Substitutions in a nanobody against a Shewanella DUF1904 domain-containing protein

The target is a DUF1904 domain-containing protein from Shewanella.

Target sequence: MPHIRVSGIPEAAVATLSIDLLKALADICQAKPESFILDWINSNSYRDGDQIKDIAQVEVLWFPKDPETHHRAQTVIREALLKVYPGLKHVIVMFRELEPSTYYKDGQHY

Starting nanobody sequence, numbered sequentially rather than by an antibody scheme: EVQLVESGGGVVQPGGSLRLSCVASRISSSKNNFAWYRQTPGNQRDWLATILYNGVTFYADSVKGRFTVSRDNAKNTVYLQMNSLRPEDTALYYCRDLERNYWGQGTLVTVSS

A model of the two together, with the target as the first chain:
Amino acid sequence: MPHIRVSGIPEAAVATLSIDLLKALADICQAKPESFILDWINSNSYRDGDQIKDIAQVEVLWFPKDPETHHRAQTVIREALLKVYPGLKHVIVMFRELEPSTYYKDGQHY
Amino acid sequence: EVQLVESGGGVVQPGGSLRLSCVASRISSSKNNFAWYRQTPGNQRDWLATILYNGVTFYADSVKGRFTVSRDNAKNTVYLQMNSLRPEDTALYYCRDLERNYWGQGTLVTVSS
């Protein structure tokens, strides 16, 4: 069910990220790693006419979690990103809460 | 591995009450979101109620005002209090851990005169 979307790093880095990150996040959430989907998002970011190349953006869509879980998850995500792509100036992690009754899998909501 | 065990089902008359329990084994459930469903033969499971980790609840219109979901984190247990039961409430009742996507085995509720 959790969806993780990463932009601002190359696809190969995201593929490498997927080896251990989803297992670590599943442990934090008391969930199974196979419930997670990691997407590479191909995008270009700009400021003042220049392309930004040293900022990674991570969007995590999941059911409601407590603040401790958010802090632990962003720590693990940030550390994993810096390991696979150490040239980053900033790592941004955003959490978006999904309401279970509006999240459908195979025709049935949670 | 985590298991969910529902209990408290049985046979009751219309207008009666039952309290279902869902016990999570092996690890703490206090940070998890849970939901109750029910199923009649040949049909998909119908969502009834959700309880979030922080105690916030939501209900399907068909049970609002009659059913109450609650949790006791110290006992790793989620409850469904069912009041004013009707024959159409006859079903197999399941709890679901929404993070782990685990279902219990179900507990049968029969409402008959």

All structures and binding outcomes described here are computed predictions, and none has been checked by experiment.

The first design carries Phe58Glu in the binder's CDR2, and predicted affinity rises sharply. The phenylalanine only grazes target Glu99, whereas the glutamate forms a hydrogen bond with target Ser101. That bond appears to outweigh the cost of placing a negative charge near target Glu99. This design becomes the parent sequence, on which further substitutions are made and against which they are compared.

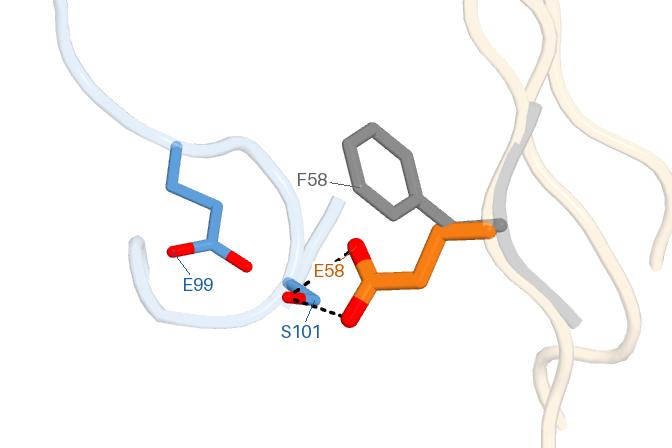
Phe58Glu beside target Glu99 and Ser101, with the old side chain in gray, the new one in orange and target residues in blue. Here and below, any dashes link polar atoms that lie close in one sampled model; the text counts only contacts that most of the models share.

Glu99Asp, in the binder's CDR3, leaves predicted affinity about the same. The shorter acid keeps the salt bridge to target Lys65, suggesting that either length can reach this partner. Elsewhere, binder Leu52 gains contact with target Pro100, and the backbone of binder Arg45 loses a hydrogen bond to target Gln108. The parent sequence is unchanged.

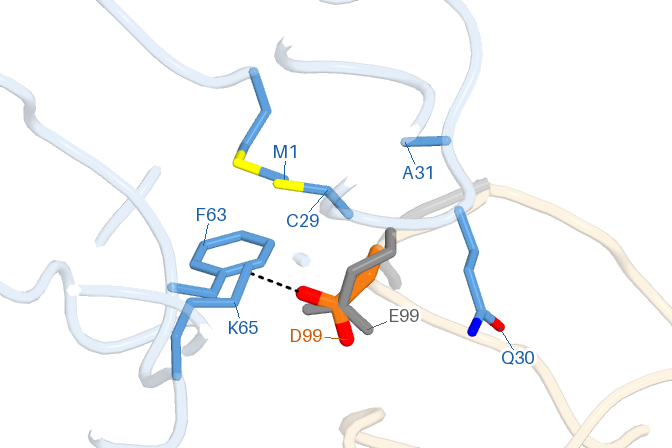
Glu99Asp with nearby target residues, including Met1, Phe63 and Lys65.

With Ser28Arg in CDR1, the modelled interaction is about as strong as before. Serine hardly meets target Gln30, while the arginine hydrogen-bonds to it through its backbone, and binder Asn32 also gains a bond to that glutamine. A backbone bond makes no use of arginine's charge, which may explain the lack of benefit. The substitution is not kept.

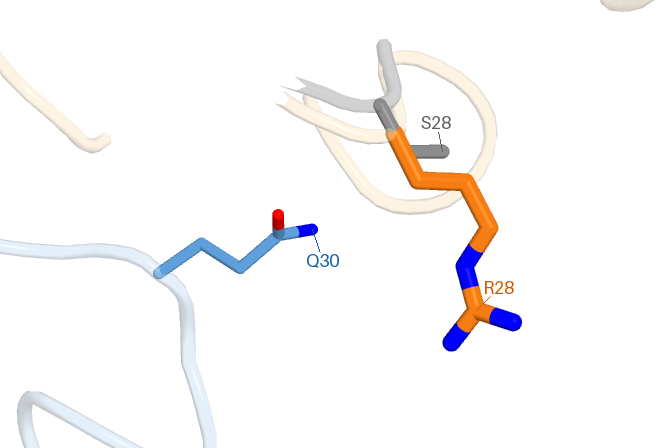
Ser28Arg next to target Gln30.

The Tyr53Arg/Glu58Phe/Glu99Pro design is far less likely to bind, by the model, and is dropped. In the parent sequence, CDR2 Tyr53 lies against target Pro64, Lys65 and Asp66 and hydrogen-bonds to the Lys65 backbone, while the replaced glutamates engage target Ser101 and Lys65. The variant cannot be placed reliably on the target, and the loss cannot be assigned to any one substitution.

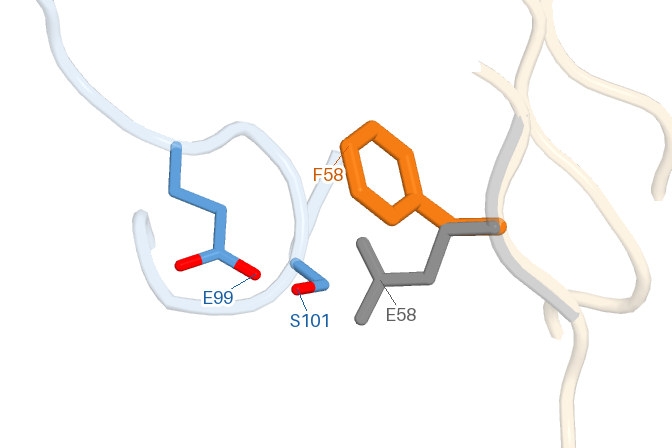
Glu58Phe, overlaid on the parent's pose, with target Glu99 and Ser101.

Lys31Tyr/Tyr53Ala makes the modelled interaction much weaker. Binder Lys31, in CDR1, forms salt bridges with target Asp66 and Glu68, whereas tyrosine merely rests against Asp66. Ala53 only brushes target Pro64, giving up the ring's packing and the bond to the Lys65 backbone. Lost charge pairing and lost surface plausibly both contribute, and neither substitution is retained.

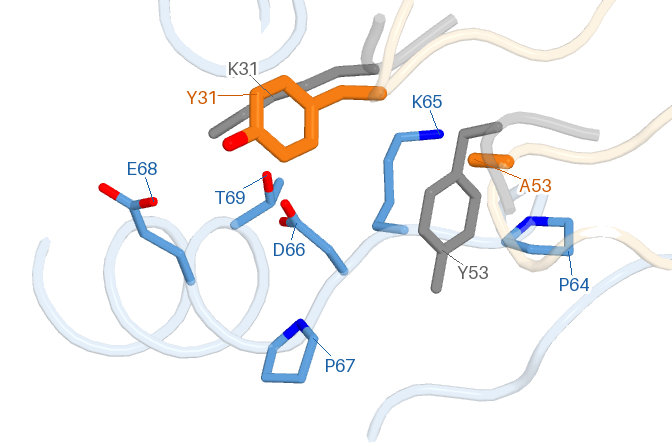
Lys31Tyr and Tyr53Ala along target residues Pro64 to Thr69.

For Tyr53Arg/Glu58Asp/Glu99Thr, predicted affinity falls steeply, and the parent sequence stands. No dependable bound structure emerges, so only the old contacts can be read. The design removes the ring against target Pro64, shortens the acid that reaches target Ser101 and neutralizes the partner of target Lys65. Any of these could matter.

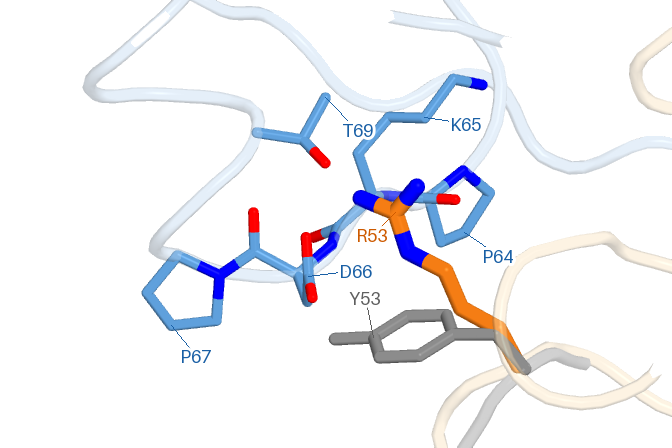
Tyr53Arg, superimposed on the parent's pose, near target Pro64, Lys65 and Asp66.

Lys31Ser/Leu52Glu/Tyr53Arg is predicted to destabilize the complex greatly and is set aside. The replaced side chains all face one stretch of the target, from Pro64 to Glu68, with binder Leu52 lying against the proline. The variant's position is uncertain, but serine cannot form the lysine's salt bridges, and glutamate is probably a poor match for a nonpolar proline ring.

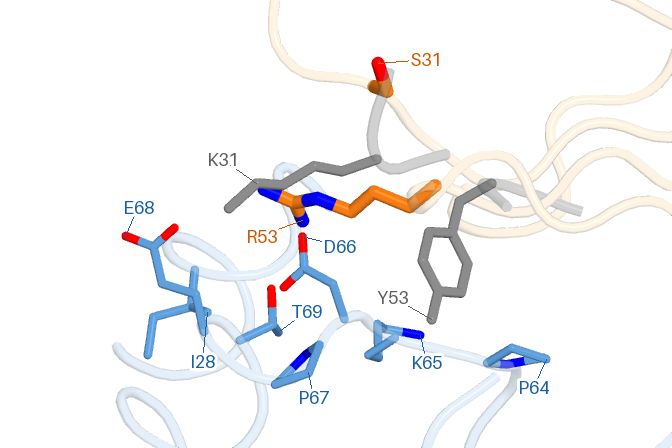
Tyr53Arg and Lys31Ser with target residues including Pro64, Lys65, Asp66 and Glu68.

The Asn32Ser/Glu58Phe design is predicted to bind more weakly and is not carried forward. Binder position 32 loses its faint contact with target Cys29 and Gln30. Phe58 packs against target Glu99 but cannot hydrogen-bond to target Ser101. Since Phe58Glu alone is favorable, its reversal is the likelier cause, and added contacts from binder Leu52 and Arg100 do not make up the difference.

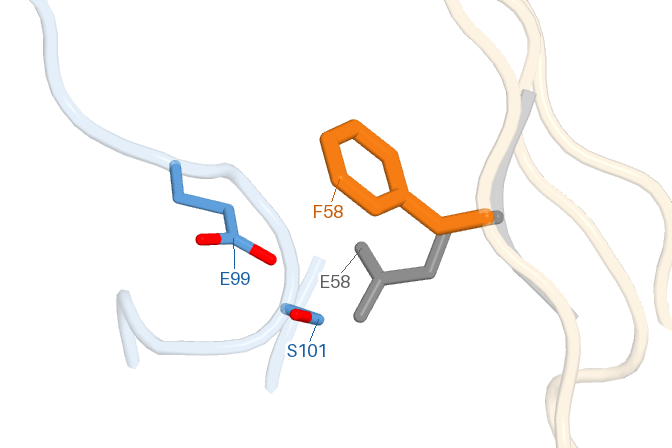
Glu58Phe beside target Glu99 and Ser101.

Leu98Gln/Glu99Gln, in CDR3, lowers predicted affinity by a wide margin. Binder Leu98 sits against target Phe63, Pro100 and Tyr110; glutamine loses the tyrosine contact and brings a polar amide to this largely hydrophobic patch. Binder Gln99 trades the salt bridge to target Lys65 for glancing contacts. Either change could account for the loss, and both are discarded.

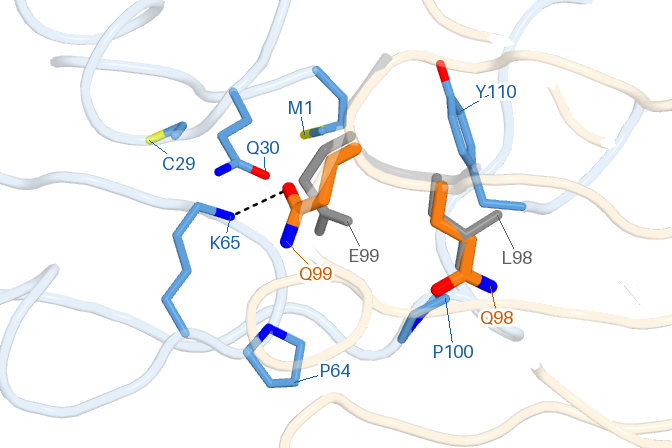
Leu98Gln and Glu99Gln among target residues including Lys65, Pro100 and Tyr110.

With Glu58Val/Glu99Asn/Asn101Asp, the nanobody is much less likely to bind, by the model, so the parent sequence is retained. The prediction settles on no convincing arrangement. Valine cannot hydrogen-bond to target Ser101 through its side chain, and asparagine has no charge to pair with target Lys65. These seem likelier causes than the change at binder Asn101, which only skims target Tyr110.

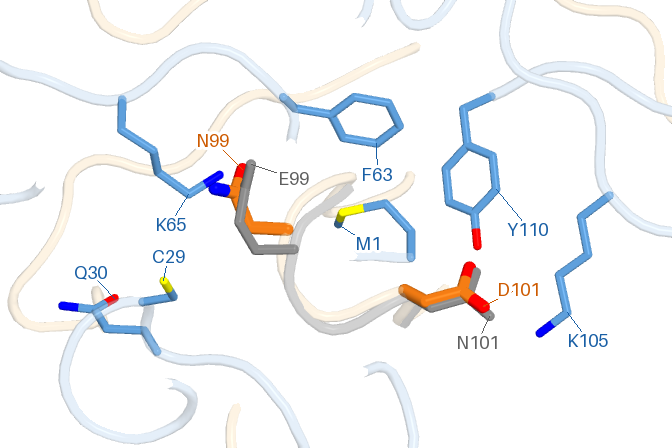
Glu99Asn and Asn101Asp, overlaid on the parent's pose, with target residues including Lys65, Lys105 and Tyr110.

The modelled interaction for Thr50Ile/Leu52Glu/Leu98Asn is far weaker, and the design is dropped. Binder Thr50 has only marginal contact with target Tyr110, whereas the leucines between them cover target Phe63, Pro64, Pro100 and Tyr110. Making both leucines polar probably undermines this hydrophobic packing, although there is no trustworthy structure of the variant to confirm it.

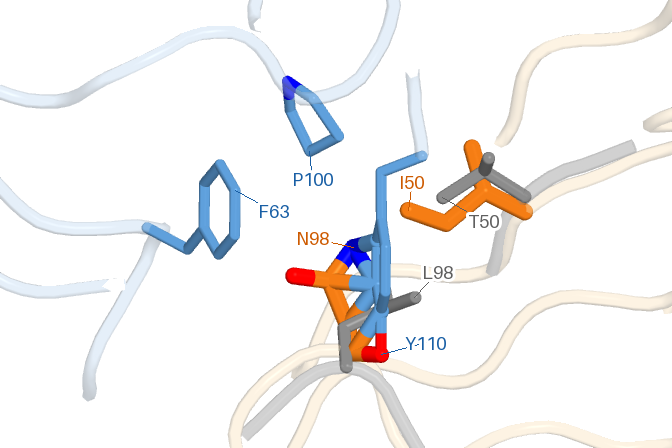
Leu98Asn and Thr50Ile near target Phe63, Pro100 and Tyr110.

Thr50Leu/Glu58Tyr, in CDR2, is predicted to bind much more weakly. Leu50 gains packing against target Pro100, but Tyr58 loses the hydrogen bond to target Ser101 and scarcely reaches target Glu99. It thus resembles the original phenylalanine, though a cost from the bulkier residue at binder position 50 cannot be excluded. Neither substitution is kept.

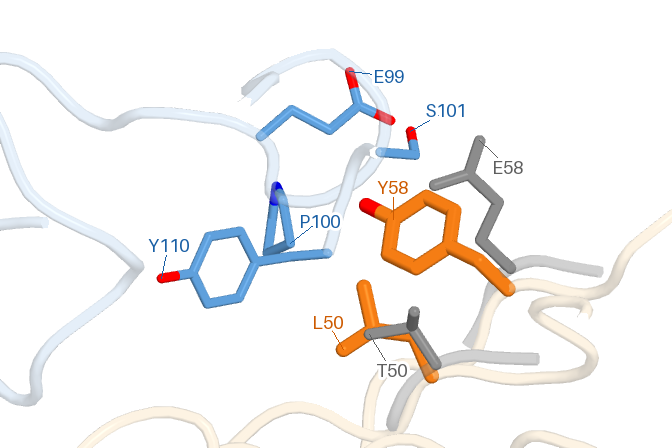
Glu58Tyr and Thr50Leu with target Glu99, Pro100, Ser101 and Tyr110.

Ser28Asp/Tyr53Arg/Glu99Asn produces a large fall in predicted affinity and is not adopted. Its binding geometry is unresolved. Binder Ser28 has little contact to lose, but binder Tyr53 and Glu99 hold target Lys65 by its backbone and its charged tip, respectively. Releasing both together is a plausible explanation.

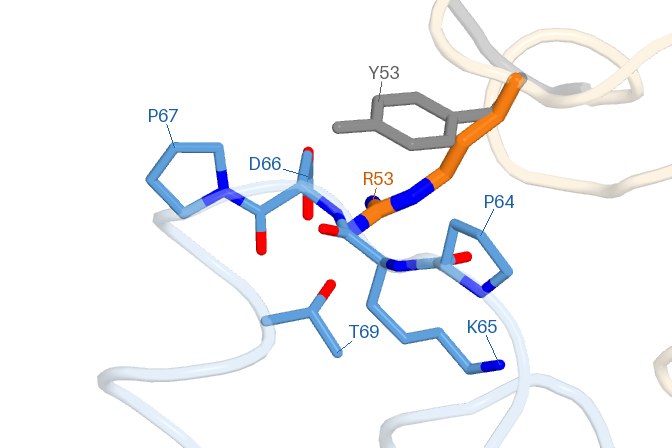
Tyr53Arg, placed on the parent's pose, beside target Pro64, Lys65 and Asp66.

Asn32Ser/Arg100Gly is predicted to bind more tightly. Binder Arg100, in CDR3, packs against target Gln30 and bonds to its backbone, while glycine only grazes target Gln30, Ala31 and Lys32. CDR1 now engages the glutamine instead: Ser32 and the Ser28 backbone hydrogen-bond to it, and Ile27 packs against it. Binder Glu99 also gains packing with target Lys65, although framework Tyr37 and Arg45 lose hydrogen bonds to target His109 and Gln108. Removing the bulky arginine may let CDR1 settle closer, but neither substitution is tested alone. Both enter the parent sequence.

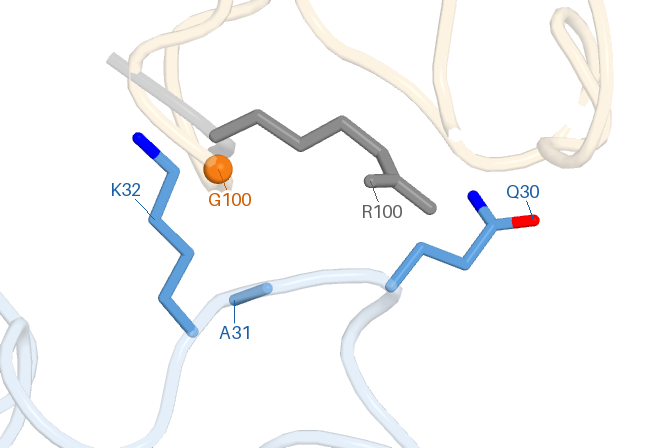
Arg100Gly beside target Gln30, Ala31 and Lys32.

Asn101Asp, in CDR3, makes no appreciable difference to predicted affinity. The asparagine lightly touches target Lys32, and the aspartate is similarly peripheral to target Lys32 and Tyr110. No salt bridge forms, so the added charge seems to go unused. The parent sequence keeps Asn101.

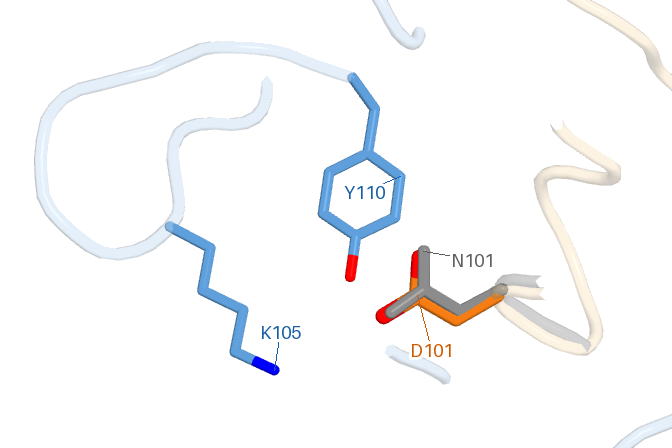
Asn101Asp with target Lys105 and Tyr110.

With Glu58Leu, the modelled interaction gets weaker. Leucine stays near target Glu99 and Ser101 but cannot accept a hydrogen bond from the serine, and binder Glu99 also loses its packing against target Lys65. This single substitution supports the inference that the polar bond is what makes Glu58 useful, and the glutamate stays.

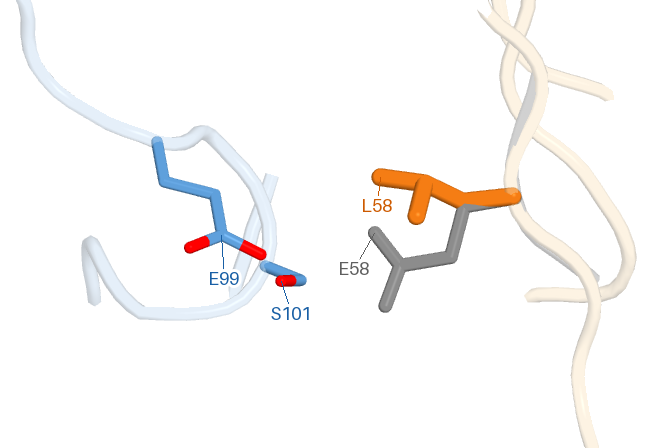
Glu58Leu next to target Glu99 and Ser101.

Ser28Asp/Ser32Asn/Glu99Asp is predicted to stabilize the complex and becomes the parent sequence. Asp28 keeps the backbone hydrogen bond to target Gln30, and the restored Asn32 bonds to that residue as serine does. Asp99 retains the salt bridge to target Lys65 while giving up packing against target Met1 and Lys65. These contacts do not explain the gain, and Glu99Asp alone is neutral in the earlier background, so the credit belongs to the combination.

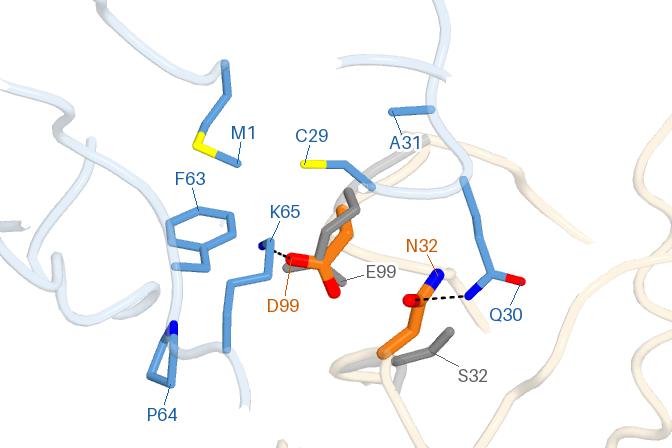
Glu99Asp and Ser32Asn with target residues including Met1, Gln30 and Lys65.

Tyr53Asp lowers predicted affinity and is not retained. The aspartate still packs against target Pro64 and Lys65, but it loses packing with target Asp66, and its hydrogen bond moves from the backbone of Lys65 to that of Asp66. A small polar residue apparently cannot match the ring's broad coverage of this loop.

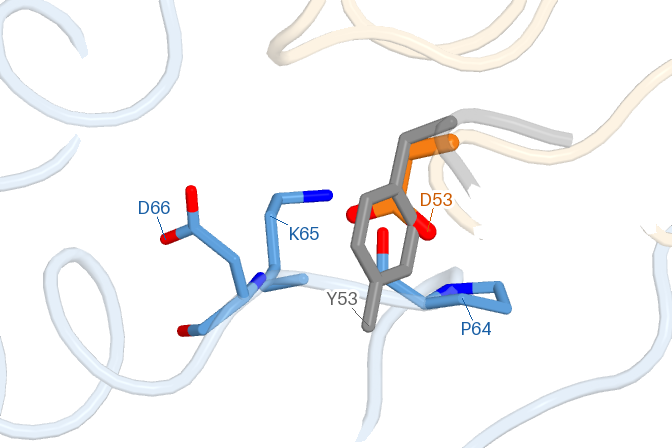
Tyr53Asp against target Pro64, Lys65 and Asp66.

The Tyr53Arg/Gly100Arg design is far less likely to bind, by the model, and the parent sequence stands. Like every other design containing Arg53, it has no reliable placement on the target. Binder Arg100 is compatible with a defined complex in earlier designs, so suspicion falls mainly on replacing the Tyr53 ring with a flexible positive side chain near target Lys65. Restoring the bulk at binder position 100 may add to the loss.

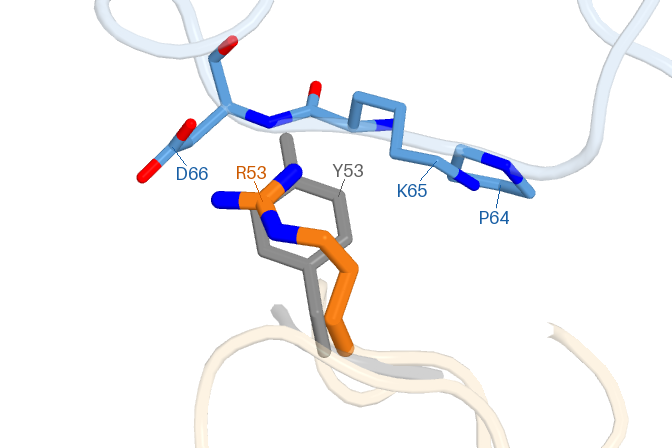
Tyr53Arg with target Pro64, Lys65 and Asp66.

The best design overall differs from the start by Ser28Asp/Phe58Glu/Glu99Asp/Arg100Gly, with position 32 back at its original asparagine. It is predicted to bind far more tightly than the starting nanobody, and its interface is modelled with confidence.

Final sequence: EVQLVESGGGVVQPGGSLRLSCVASRIDSSKNNFAWYRQTPGNQRDWLATILYNGVTEYADSVKGRFTVSRDNAKNTVYLQMNSLRPEDTALYYCRDLDGNYWGQGTLVTVSS

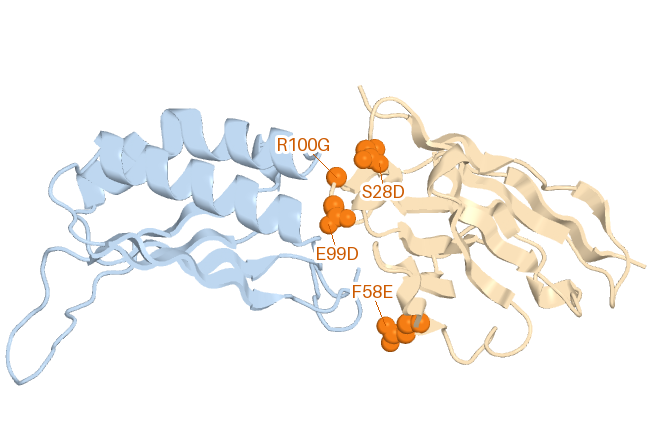
The whole final complex, with the target in pale blue, the binder in pale orange and side chains that differ from the start as orange spheres.

The predictions favor a binder that meets the target stretch from Phe63 to Glu68 with both packing and complementary charge. This means tyrosine at binder position 53 along target Pro64 to Asp66, lysine at 31 for target Asp66 and Glu68, and either acid at 99 for target Lys65. Binder leucines at 52 and 98 cover the hydrophobic surface formed by target Phe63, Pro64, Pro100 and Tyr110. The clearest single preference is glutamate at binder position 58, hydrogen-bonded to target Ser101.

Around target Gln30, the favored arrangement combines glycine at binder position 100 with CDR1 contacts from Ile27, the backbone at 28 and a small hydrogen-bonding side chain at 32. Binder Gln44, Trp47, Arg96 and Tyr102 complete the interface at target Gln108, His109, Tyr110 and Lys32, respectively, but their importance is untested.

The predictions argue against aromatic or aliphatic residues at binder position 58 and against aspartate at 53. They also disfavor arginine or alanine at 53, loss of charge at 31 or 99, and polar replacements for the leucines at 52 and 98, although those warnings rest on designs with several substitutions at once.